Biochemist: The target is a VRR-NUC domain-containing protein from an unclassified Mesorhizobium, and the binder is an antibody Fv with a heavy chain (HC) and a light chain (LC), each numbered straight through from its first residue.
Target sequence: MSEHQIQVSIISYLDRVLPSTIRAVGVSNNPRSAIAGAKEKARGMRKGFPDILLTGAFHGLLEVKQEGSYLRPEQEEWRDFLAAQQVPVAVVRSIDDVRETLTGWGVRLREAA
Starting binder, our first reference: VH: EVQLQQSGAELVKPGASVKLSCTASGFDITELYIHWVKQRPEKGLEWIGRINPRYGVTKYDPKFQDKATITADTSSNTAYLQLSSLTSEDTAVYYCAGNTIDRGMYWGQGTTLTVSS VL: DIQMTQSPASLSASVGETVTITCRASGNIDGLLAWYQQKQGKSPQLLVYNANNLEDGVPSRFSGSGSGTQYSLKINSLQPEDFGSYYCQHEGGSPPTFGGGTKLEIK

Co-folded model of the target and the binder:
């Protein structure tokens, strides 16, 4: 399953289980071309920033990875910076990882619809 | 260009703790990731963990999570590896290695640790 | 985590020969691969970074290549000083995993 497919499934899951006080938003951090990348960087896109922002009554970030893949150096740097600012950040590879992560962060999840 | 100078050889008894040092020159340590690597005789390289001294953030291989503590003192440009509850399995050469975000590692000379009763 | 499989584990060759050492990554590492030389009793020394960039001061008879999951270190016209162990390493993420090493013996 590709990272794109994993992220789509995670977003769908989050839309079902997050309380109304917390929203999930995908973050565009992967430019389509060198020209698009330069334009997007000028508008504030940051290489390596985590894929999903949770915000509202809770704030945290999720980095989506395939099983067996690695964090790129720029992703590691972002995670180190965010950890130093006490921002919750987790690497997730599945819906089960997301559930465990949110539970560990103390986010109360709704029952499946 | 990055130079890492490690502390001298240690001979310690089982059950003790030891703190090894790694001092950088040529770069401010906050520009580097500092890794610690274990090498036993005729064995490969085992990554223990690393610190990002700029932020004080560490990561460890799970097998070393309860054995090793990595710290840094940015004012002395020095990183440290503390090993606790030493056993004969901890006898090895310990390397520090530093890298910037876009390059491979530059290695210190190694510190030989011998754990013997 | 990325696992690195390095081969061969040992290699004997004569001065003047050309040898190739390979590393396979368990997943795409996007060229984030380094090669090190470790001589007996010494620390590892960087030879190649980012798969194909030669570190300053390394003889041009060394070259790195590869992409995706397959990487190689080639040593042309072996010299007596090339004896030792060679390691590949995935440069990205944590842990920066190492290959098992190749012991190169000169006949």
């Amino acid at each position: 399953m590709s990272e794109h497919q994993i992220q789509v499934s995670i977003i769908s899951y989050l839309d079902r289980v997050l309380p109304s006080t917390i929203r999930a938003v995908g973050v565009s951090n992967n430019p389509r071309s060198a020209i698009a990348g330069a334009k997007e960087k000028a508008r504030g896109m940051r290489k390596g920033f985590p894929d999903i922002l949770l915000t509202g009554a809770f704030h945290g970030l999720l980095e989506v990875k395939q099983e067996g893949s690695y964090l790129r150096p720029e992703q590691e740097e972002w995670r180190d910076f965010l950890a130093a600012q006490q921002v919750p950040v987790a690497v997730v590879r599945s819906i089960d990882d997301v559930r465990e992560t949110l539970t560990g962060w103390g986010v109360r999840l709704r029952e499946a619809a | 260009e990055v130079q890492l100078q490690q502390s001298g050889a240690e001979l310690v008894k089982p059950g003790a703790s030891v703190k090894l040092s790694c001092t950088a020159s040529g770069f401010d340590i906050t520009e580097l990731y500092i890794h610690w690597v274990k090498q036993r005789p005729e064995k490969g390289l085992e990554w223990i963990g690393r610190i990002n001294p700029r932020y004080g953030v560490t990561k460890y291989d799970p097998k070393f999570q309860d054995k090793a503590t990595i710290t840094a003192d940015t004012s002395s440009n020095t990183a440290y590896l503390q090993l606790s509850s030493l056993t004969s399995e901890d006898t090895a050469v310990y390397y520090c290695a530093g890298n910037t975000i876009d390059r491979g590692m530059y290695w210190g000379q190694g510190t030989t640790l011998t754990v013997s009763s | 985590d990325i696992q690195m499989t390095q081969s061969p584990a040992s290699l004997s060759a004569s001065v003047g020969e050309t040898v190739t050492i390979t590393c396979r990554a368990s997943g795409n590492i996007d060229g984030l691969l380094a090669w090190y030389q470790q001589k007996q009793g010494k620390s590892p020394q960087l030879l190649v970074y980012n798969a194909n960039n030669l570190e300053d001061g390394v003889p041009s008879r060394f070259s790195g290549s590869g992409s995706g999951t397959q990487y190689s270190l080639k040593i042309n016209s072996l010299q007596p000083e090339d004896f030792g162990s060679y390691y590949c390493q995935h440069e990205g993420g944590s842990p920066p995993t190492f290959g098992g090493g190749t012991k190169l013996e000169i006949k």
Nobody has made or tested any binder discussed here; structures and binding effects alike are computed predictions. The first candidate has arginine in place of HC Lys59, which forms a salt bridge with target Glu76 and sits near target Arg79, a like charge. If you can, please tell me: with this mutation, is the binder predicted to become less sticky toward the target?

Structural biologist: Yes, less sticky, by prediction. The model doesn't place Arg59 reliably, so no new contacts can be read. Both side chains are positive, so charge alone doesn't explain the drop. Lys59 stays in the reference.

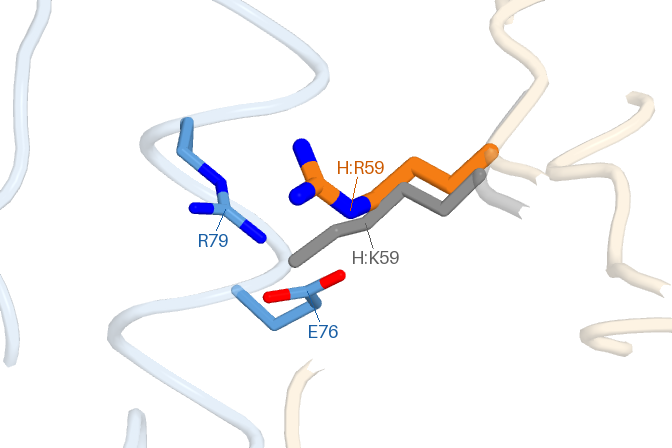
HC Lys59 (gray) and its arginine replacement (orange), with target Glu76 and Arg79 in blue. The close-ups each come from a single predicted structure, whose polar contacts are dashed; the text counts only contacts that most of the models share.

Biochemist: Next, the same arginine in place of HC Lys59, plus isoleucine in place of HC Val57, which rests against target Asp80. After both mutations, how well is this binder predicted to bind?

Structural biologist: Probably less well than before. Again neither new side chain has a dependable position. Isoleucine is only a slightly larger greasy residue, and the pair can't tell us what it does alone. The reference is unchanged.

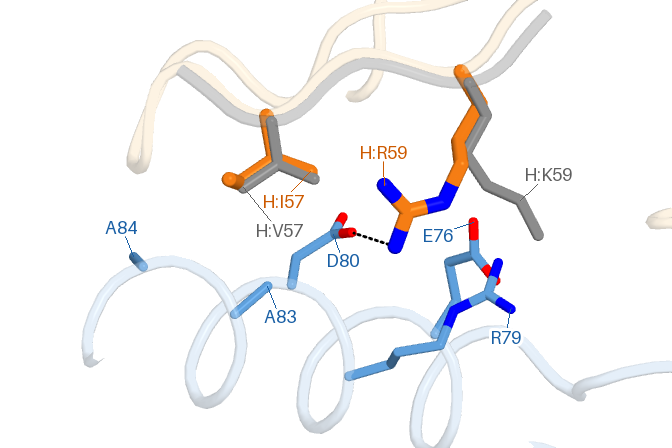
HC Lys59 to arginine and HC Val57 to isoleucine, with target Glu76, Arg79, Asp80, Ala83 and Ala84.

Biochemist: Now a light-chain candidate: glutamine in place of LC Glu91, which has no steady contact with the target. Does that make this a weaker binder, as predicted?

Structural biologist: No, a stronger one, according to the prediction. Gln91 only grazes target Pro73, so contact explains little. My inference is charge: glutamine is neutral, and this part of the target carries several acidic residues that a nearby glutamate could repel. Gln91 joins the reference.

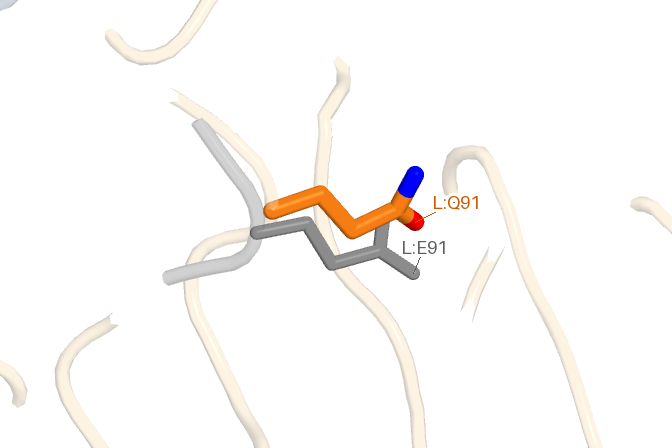
LC Glu91 to glutamine, with no target residue close enough to be drawn.

Biochemist: Two positions along is LC Gly93, whose backbone hydrogen-bonds to the backbone of target Leu71. The candidate has glutamate there. Is it predicted to improve binding, or is it a liability?

Structural biologist: It's a predicted liability. The model gives no firm position for Glu93. A negative side chain close to target Glu76 would probably be repelled. Gly93 stays.

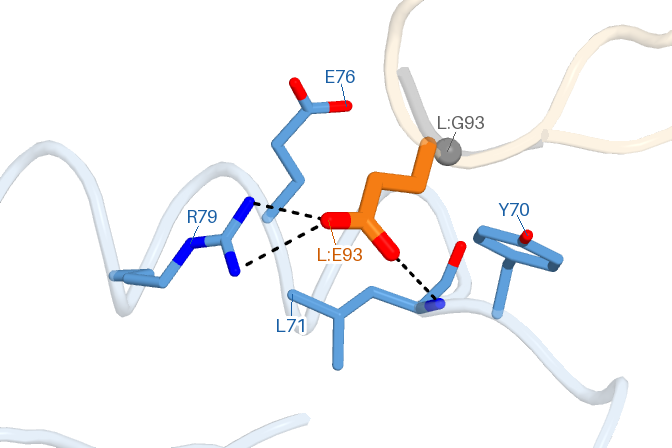
LC Gly93 to glutamate, with target Tyr70, Leu71, Glu76 and Arg79.

Biochemist: This one pairs aspartate in place of LC Asn28, which lightly touches target Tyr70, with alanine in place of LC Gly92, which lightly touches target Tyr70, Leu71 and Pro73. Is the binder predicted to become less sticky?

Structural biologist: Yes, less sticky, the prediction says. Neither replacement is placed with confidence, so the contacts offer no explanation, and we can't say which mutation is responsible. Both are dropped.

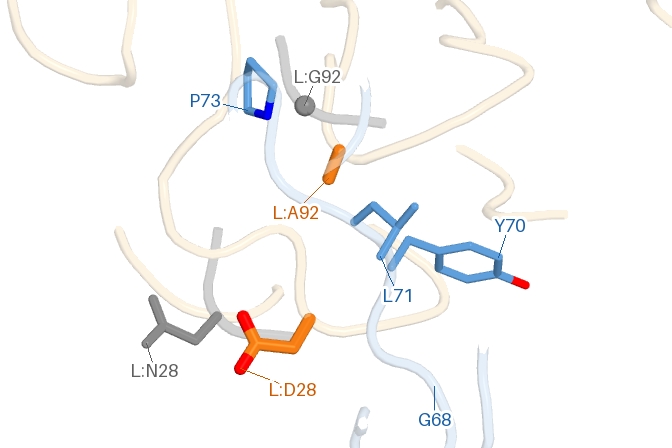
LC Gly92 to alanine and LC Asn28 to aspartate, with target Gly68, Tyr70, Leu71 and Pro73.

Biochemist: Now tyrosine goes in at two places: for HC Val57, against target Asp80, and for LC Asp30, which hydrogen-bonds to target Tyr70 and forms a salt bridge with target Arg72. How well is this candidate predicted to bind?

Structural biologist: Probably far less well than before. Neither tyrosine has a reliable position. Tyrosine can't replace aspartate's negative charge opposite Arg72, which may account for part of the loss, but the two mutations aren't separated. The reference keeps Val57 and Asp30.

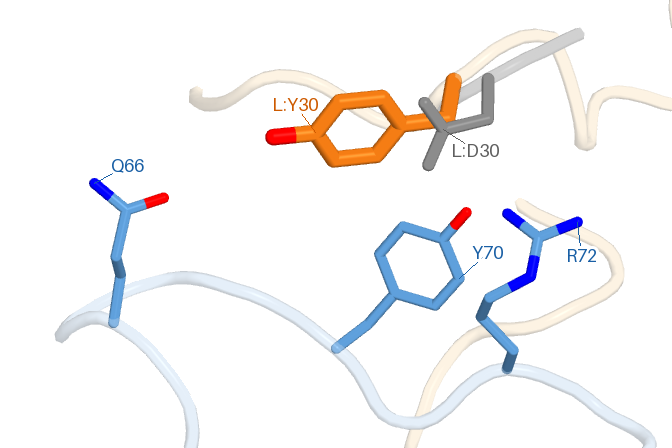
LC Asp30 to tyrosine, laid onto the earlier design's pose, with target Gln66, Tyr70 and Arg72.

Biochemist: Back to LC Gly93 and its backbone bond to target Leu71, this time with leucine in its place. Is this predicted to be a weaker binder of the target?

Structural biologist: No, predicted binding is about unchanged. Leu93 rests against target Pro73 and Glu76, but HC Tyr33 and HC Asn52 lose their hydrogen bonds to target Glu77. Perhaps the gain and the losses offset each other. Leucine isn't carried forward.

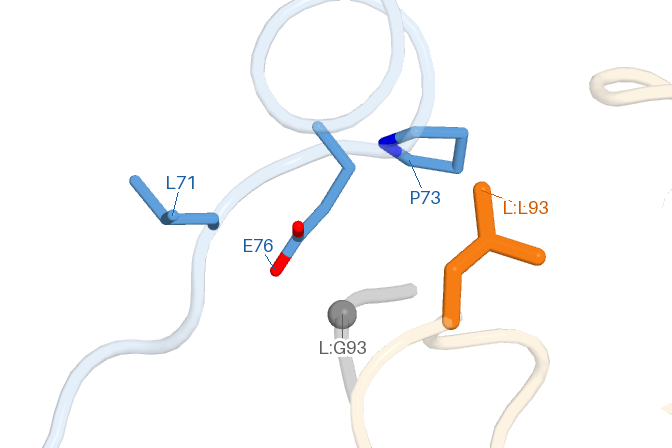
LC Gly93 to leucine, with target Leu71, Pro73 and Glu76.

Biochemist: The next candidate combines isoleucine in place of LC Gly93 with arginine in place of HC Lys59. Their old contacts are as before: the backbone bond to Leu71, and the salt bridge with Glu76. Is the pair predicted to improve binding, or is it a liability?

Structural biologist: It's predicted to improve binding. Ile93 sits against target Pro73 and Glu76. Arg59 now has a clear position, in a salt bridge with target Asp80 and alongside Arg79, despite the like charge. HC Tyr33 loses its hydrogen bond to Asp80, and HC Asn52 its bond to Glu77. Arginine did poorly without Ile93, so the isoleucine may matter, but it wasn't tried alone. Both enter the reference.

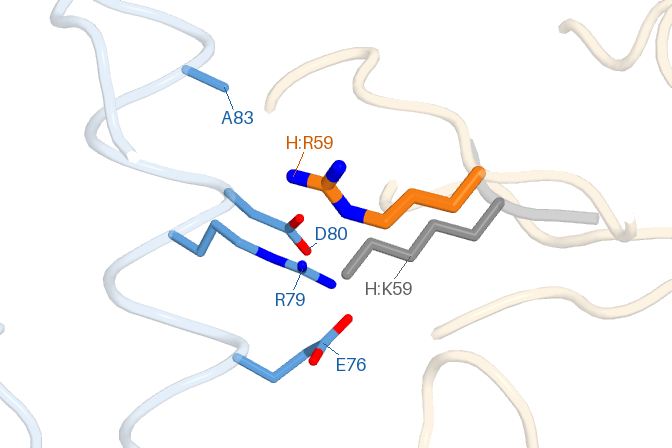
HC Lys59 to arginine, with target Glu76, Arg79, Asp80 and Ala83.

Biochemist: From that new reference, arginine replaces HC Tyr33, which hydrogen-bonds to target Glu77. Is the binder predicted to become less sticky?

Structural biologist: Yes, less sticky, by prediction, even though Arg33 forms a salt bridge with Glu77 and HC Asn52 regains its hydrogen bond there. HC Arg59 loses its contact with target Arg79, and HC Asp102 comes near target Glu74, a like charge. I infer that the new charge pair doesn't make up for losing tyrosine's aromatic ring. Tyr33 stays.

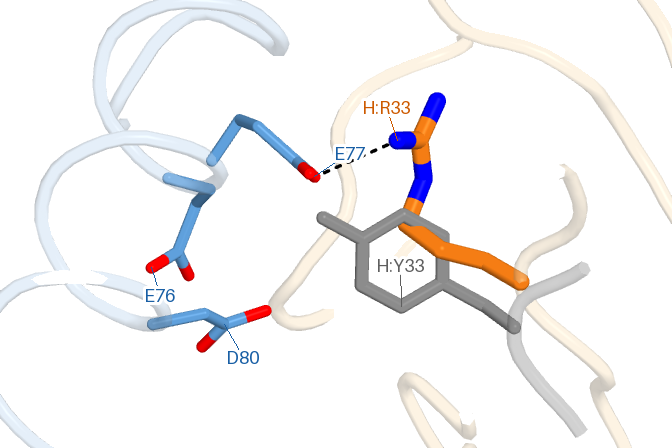
HC Tyr33 to arginine, with target Glu76, Glu77 and Asp80.

Biochemist: Here is a quiet-looking swap: leucine in place of HC Ile29, which has no steady target contact. How well is the result predicted to bind?

Structural biologist: Probably far less well than before. Leu29 doesn't touch the target steadily either, and two contacts even appear elsewhere: HC Asn52 to target Glu77, and LC Ile29 against target Tyr70. The contacts don't explain this drop. HC Ile29 stays.

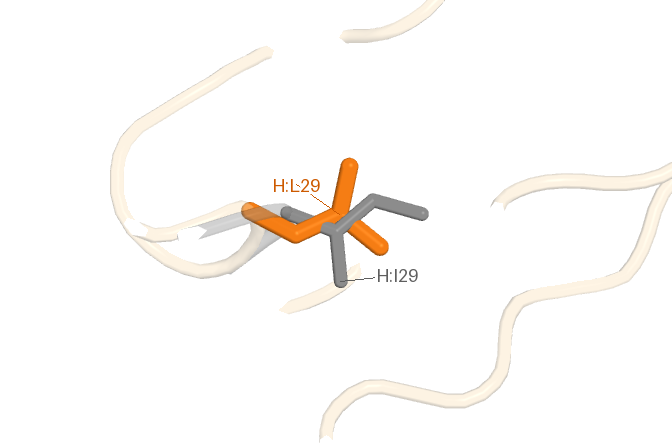
HC Ile29 to leucine, with no target residue close enough to be drawn.

Biochemist: Now threonine in place of LC Ile93, which rests on target Pro73 and Glu76. Is this predicted to be a weaker binder?

Structural biologist: Yes, weaker, the model predicts. Thr93 keeps only a light touch on Glu76 and loses Pro73. Threonine is smaller and more polar, so it probably covers that greasy spot less well. Ile93 stays.

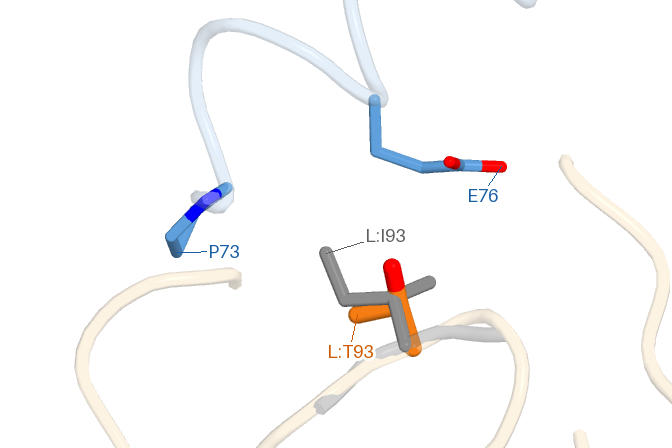
LC Ile93 to threonine, with target Pro73 and Glu76.

Biochemist: Another pair: isoleucine in place of HC Val57, which now touches target Asp80, Ala83 and Ala84, and threonine in place of LC Pro96, which has no steady target contact. Is it predicted to improve binding, or is it a liability?

Structural biologist: It's predicted to improve binding. Ile57 touches Asp80 and Ala83, Thr96 still makes no steady contact, and LC Ile29 now leans on target Tyr70. That added greasy contact may help, but the pair doesn't show which mutation matters. Both are carried forward.

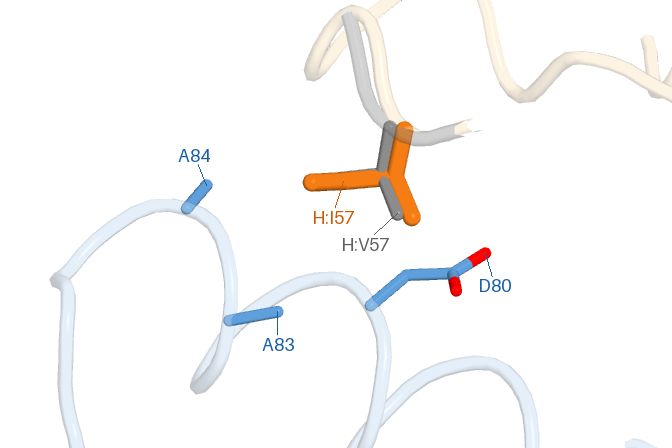
HC Val57 to isoleucine, with target Asp80, Ala83 and Ala84.

Biochemist: Next, leucine in place of HC Ile101, which rests on target Pro73, together with lysine in place of LC Ser94, which hydrogen-bonds to target Glu76 through both backbone and side chain. Is the binder predicted to become less sticky?

Structural biologist: Yes, much less sticky, by prediction. Leu101 still touches Pro73. Lys94 loses both bonds to Glu76 and lies near target Arg79, so repulsion between like charges is a plausible cause. LC Asp30 also loses its hydrogen bond to Tyr70, while HC Asn52 and HC Tyr55 gain bonds to Glu77. Leucine's share is unresolved, and neither mutation is kept.

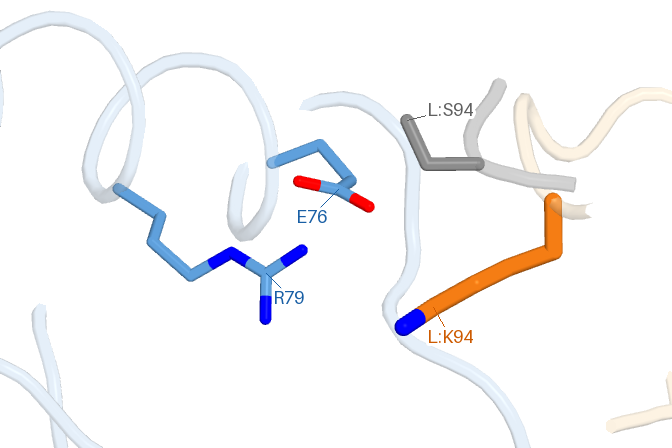
LC Ser94 to lysine, with target Glu76 and Arg79.

Biochemist: This candidate has arginine in place of HC Asn99, which has no steady target contact, and proline in place of LC Ile29, which touches target Tyr70 and hydrogen-bonds to it through its backbone. How well is it predicted to bind?

Structural biologist: Probably less well than before. Arg99 only skims target Pro73, and Pro29 has no steady contact. LC Asp30 and LC Leu32 also lose their contacts with Tyr70, shifting toward Arg72, and LC Ser94 loses its backbone bond to Glu76. The weakened grip on Tyr70 is a likely reason, though the two mutations came together. Both are dropped.

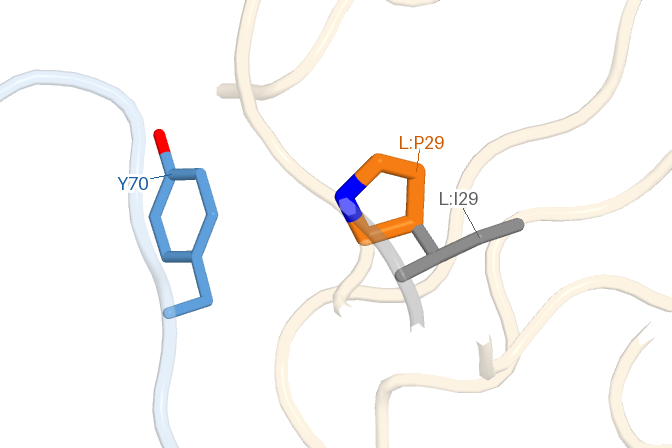
LC Ile29 to proline, with target Tyr70.

Biochemist: Let's revisit HC Arg59, which forms a salt bridge with target Asp80 and lies along Arg79. Tryptophan takes its place. Is this predicted to be a weaker binder?

Structural biologist: Yes, far weaker, by prediction. The model can't place Trp59 dependably. Tryptophan is bulky and uncharged, so it can't restore the salt bridge, which probably contributes. Arg59 stays.

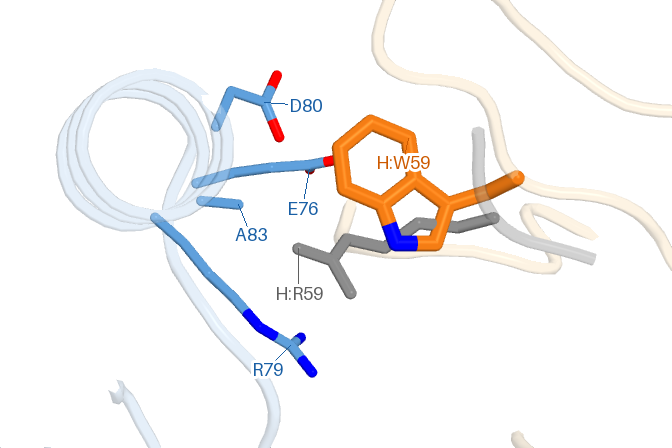
HC Arg59 to tryptophan, with target Glu76, Arg79, Asp80 and Ala83.

Biochemist: And alanine in place of LC Ile93, with its contacts to target Pro73 and Glu76: is that predicted to improve binding, or is it a liability?

Structural biologist: It's a predicted liability. Ala93 has no steady contact, and LC Ser94 loses its backbone bond to Glu76. HC Asn52 and HC Tyr55 gain hydrogen bonds to Glu77, and HC Arg59 a salt bridge with Glu76, yet the prediction still falls. Alanine is probably too small to fill isoleucine's place. Ile93 stays.

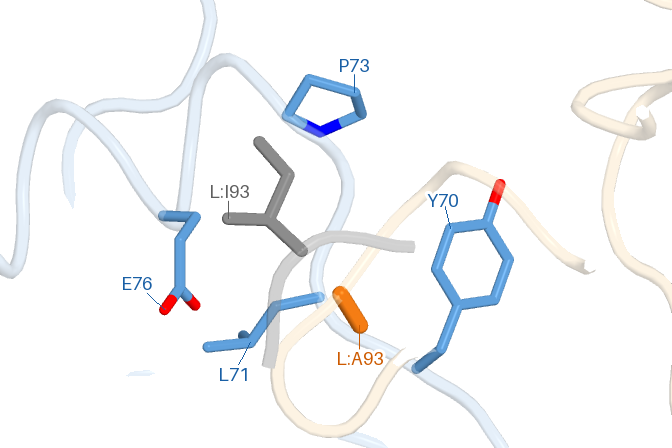
LC Ile93 to alanine, with target Tyr70, Leu71, Pro73 and Glu76.

Biochemist: Now aspartate in place of HC Tyr33, which hydrogen-bonds to target Glu77, and lysine in place of HC Arg50, which forms salt bridges with target Glu76 and Asp80. Is the binder predicted to become less sticky?

Structural biologist: Yes, much less sticky, the prediction says. Neither new side chain has a trustworthy position. Aspartate brings a negative charge toward Glu77, so repulsion is likely, whereas lysine at least keeps the positive charge. The pair doesn't divide the blame. The reference stands.

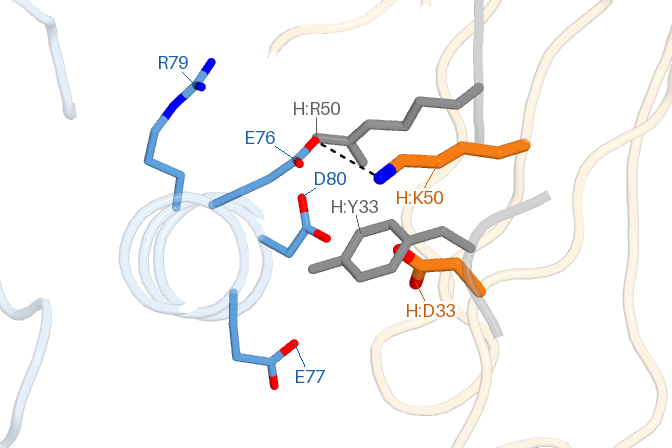
HC Arg50 to lysine and HC Tyr33 to aspartate, with target Glu76, Glu77, Arg79 and Asp80.

Biochemist: So which design comes out on top?

Structural biologist: The reference as it now stands, with five mutations from the start: HC Val57 to isoleucine, HC Lys59 to arginine, LC Glu91 to glutamine, LC Gly93 to isoleucine and LC Pro96 to threonine. It is predicted to bind far better than the starting binder, though confidence in its modelled interface is only moderate.
Final binder: VH: EVQLQQSGAELVKPGASVKLSCTASGFDITELYIHWVKQRPEKGLEWIGRINPRYGITRYDPKFQDKATITADTSSNTAYLQLSSLTSEDTAVYYCAGNTIDRGMYWGQGTTLTVSS VL: DIQMTQSPASLSASVGETVTITCRASGNIDGLLAWYQQKQGKSPQLLVYNANNLEDGVPSRFSGSGSGTQYSLKINSLQPEDFGSYYCQHQGISPTTFGGGTKLEIK

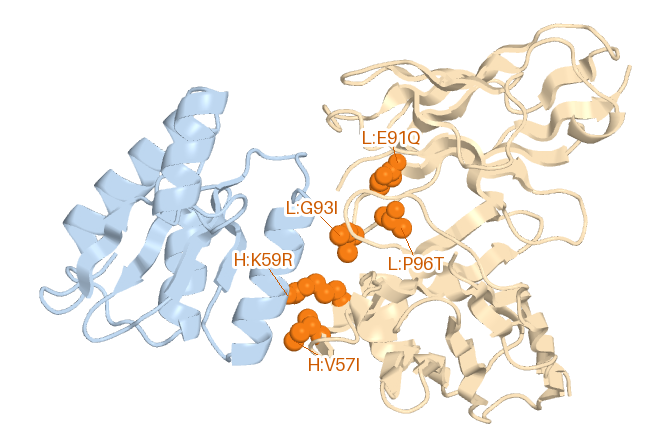
The whole final complex, with the target in pale blue, the binder in pale orange and the side chains that differ from the start as orange spheres.

Biochemist: What does this target want from a binder?

Structural biologist: The predictions favor matching two kinds of surface. One is acidic: target Glu76, Glu77 and Asp80. Facing it, they favor positive charge at HC 50 and HC 59. Tryptophan at 59 is predicted to be much worse, while arginine there looks good only alongside LC Ile93. HC 33 favors tyrosine over arginine, so more positive charge isn't always better.

The other surface is greasier, around target Tyr70 and Pro73. LC 93 favors a sizeable greasy side chain: isoleucine is in the best design, leucine is predicted neutral in the early reference, and alanine, threonine and glutamate all look worse. LC Ile29 and HC Ile101 also sit here, though their replacements were tried only in pairs.

Between the two, LC Asp30 suits target Arg72, and LC Ser94 suits Glu76. Losing either coincides with a large predicted drop, but always with a second mutation present.

Avoid adding negative charge on the light chain near the acidic residues: neutral glutamine at LC 91 is the one gain seen from a single mutation. Treat HC Ile57 and LC Thr96 as a helpful pair, since isoleucine at 57 came with a loss in the earlier pairing with Arg59. And leave HC Ile29 alone: it has no steady target contact, yet even leucine there is predicted to cost a great deal.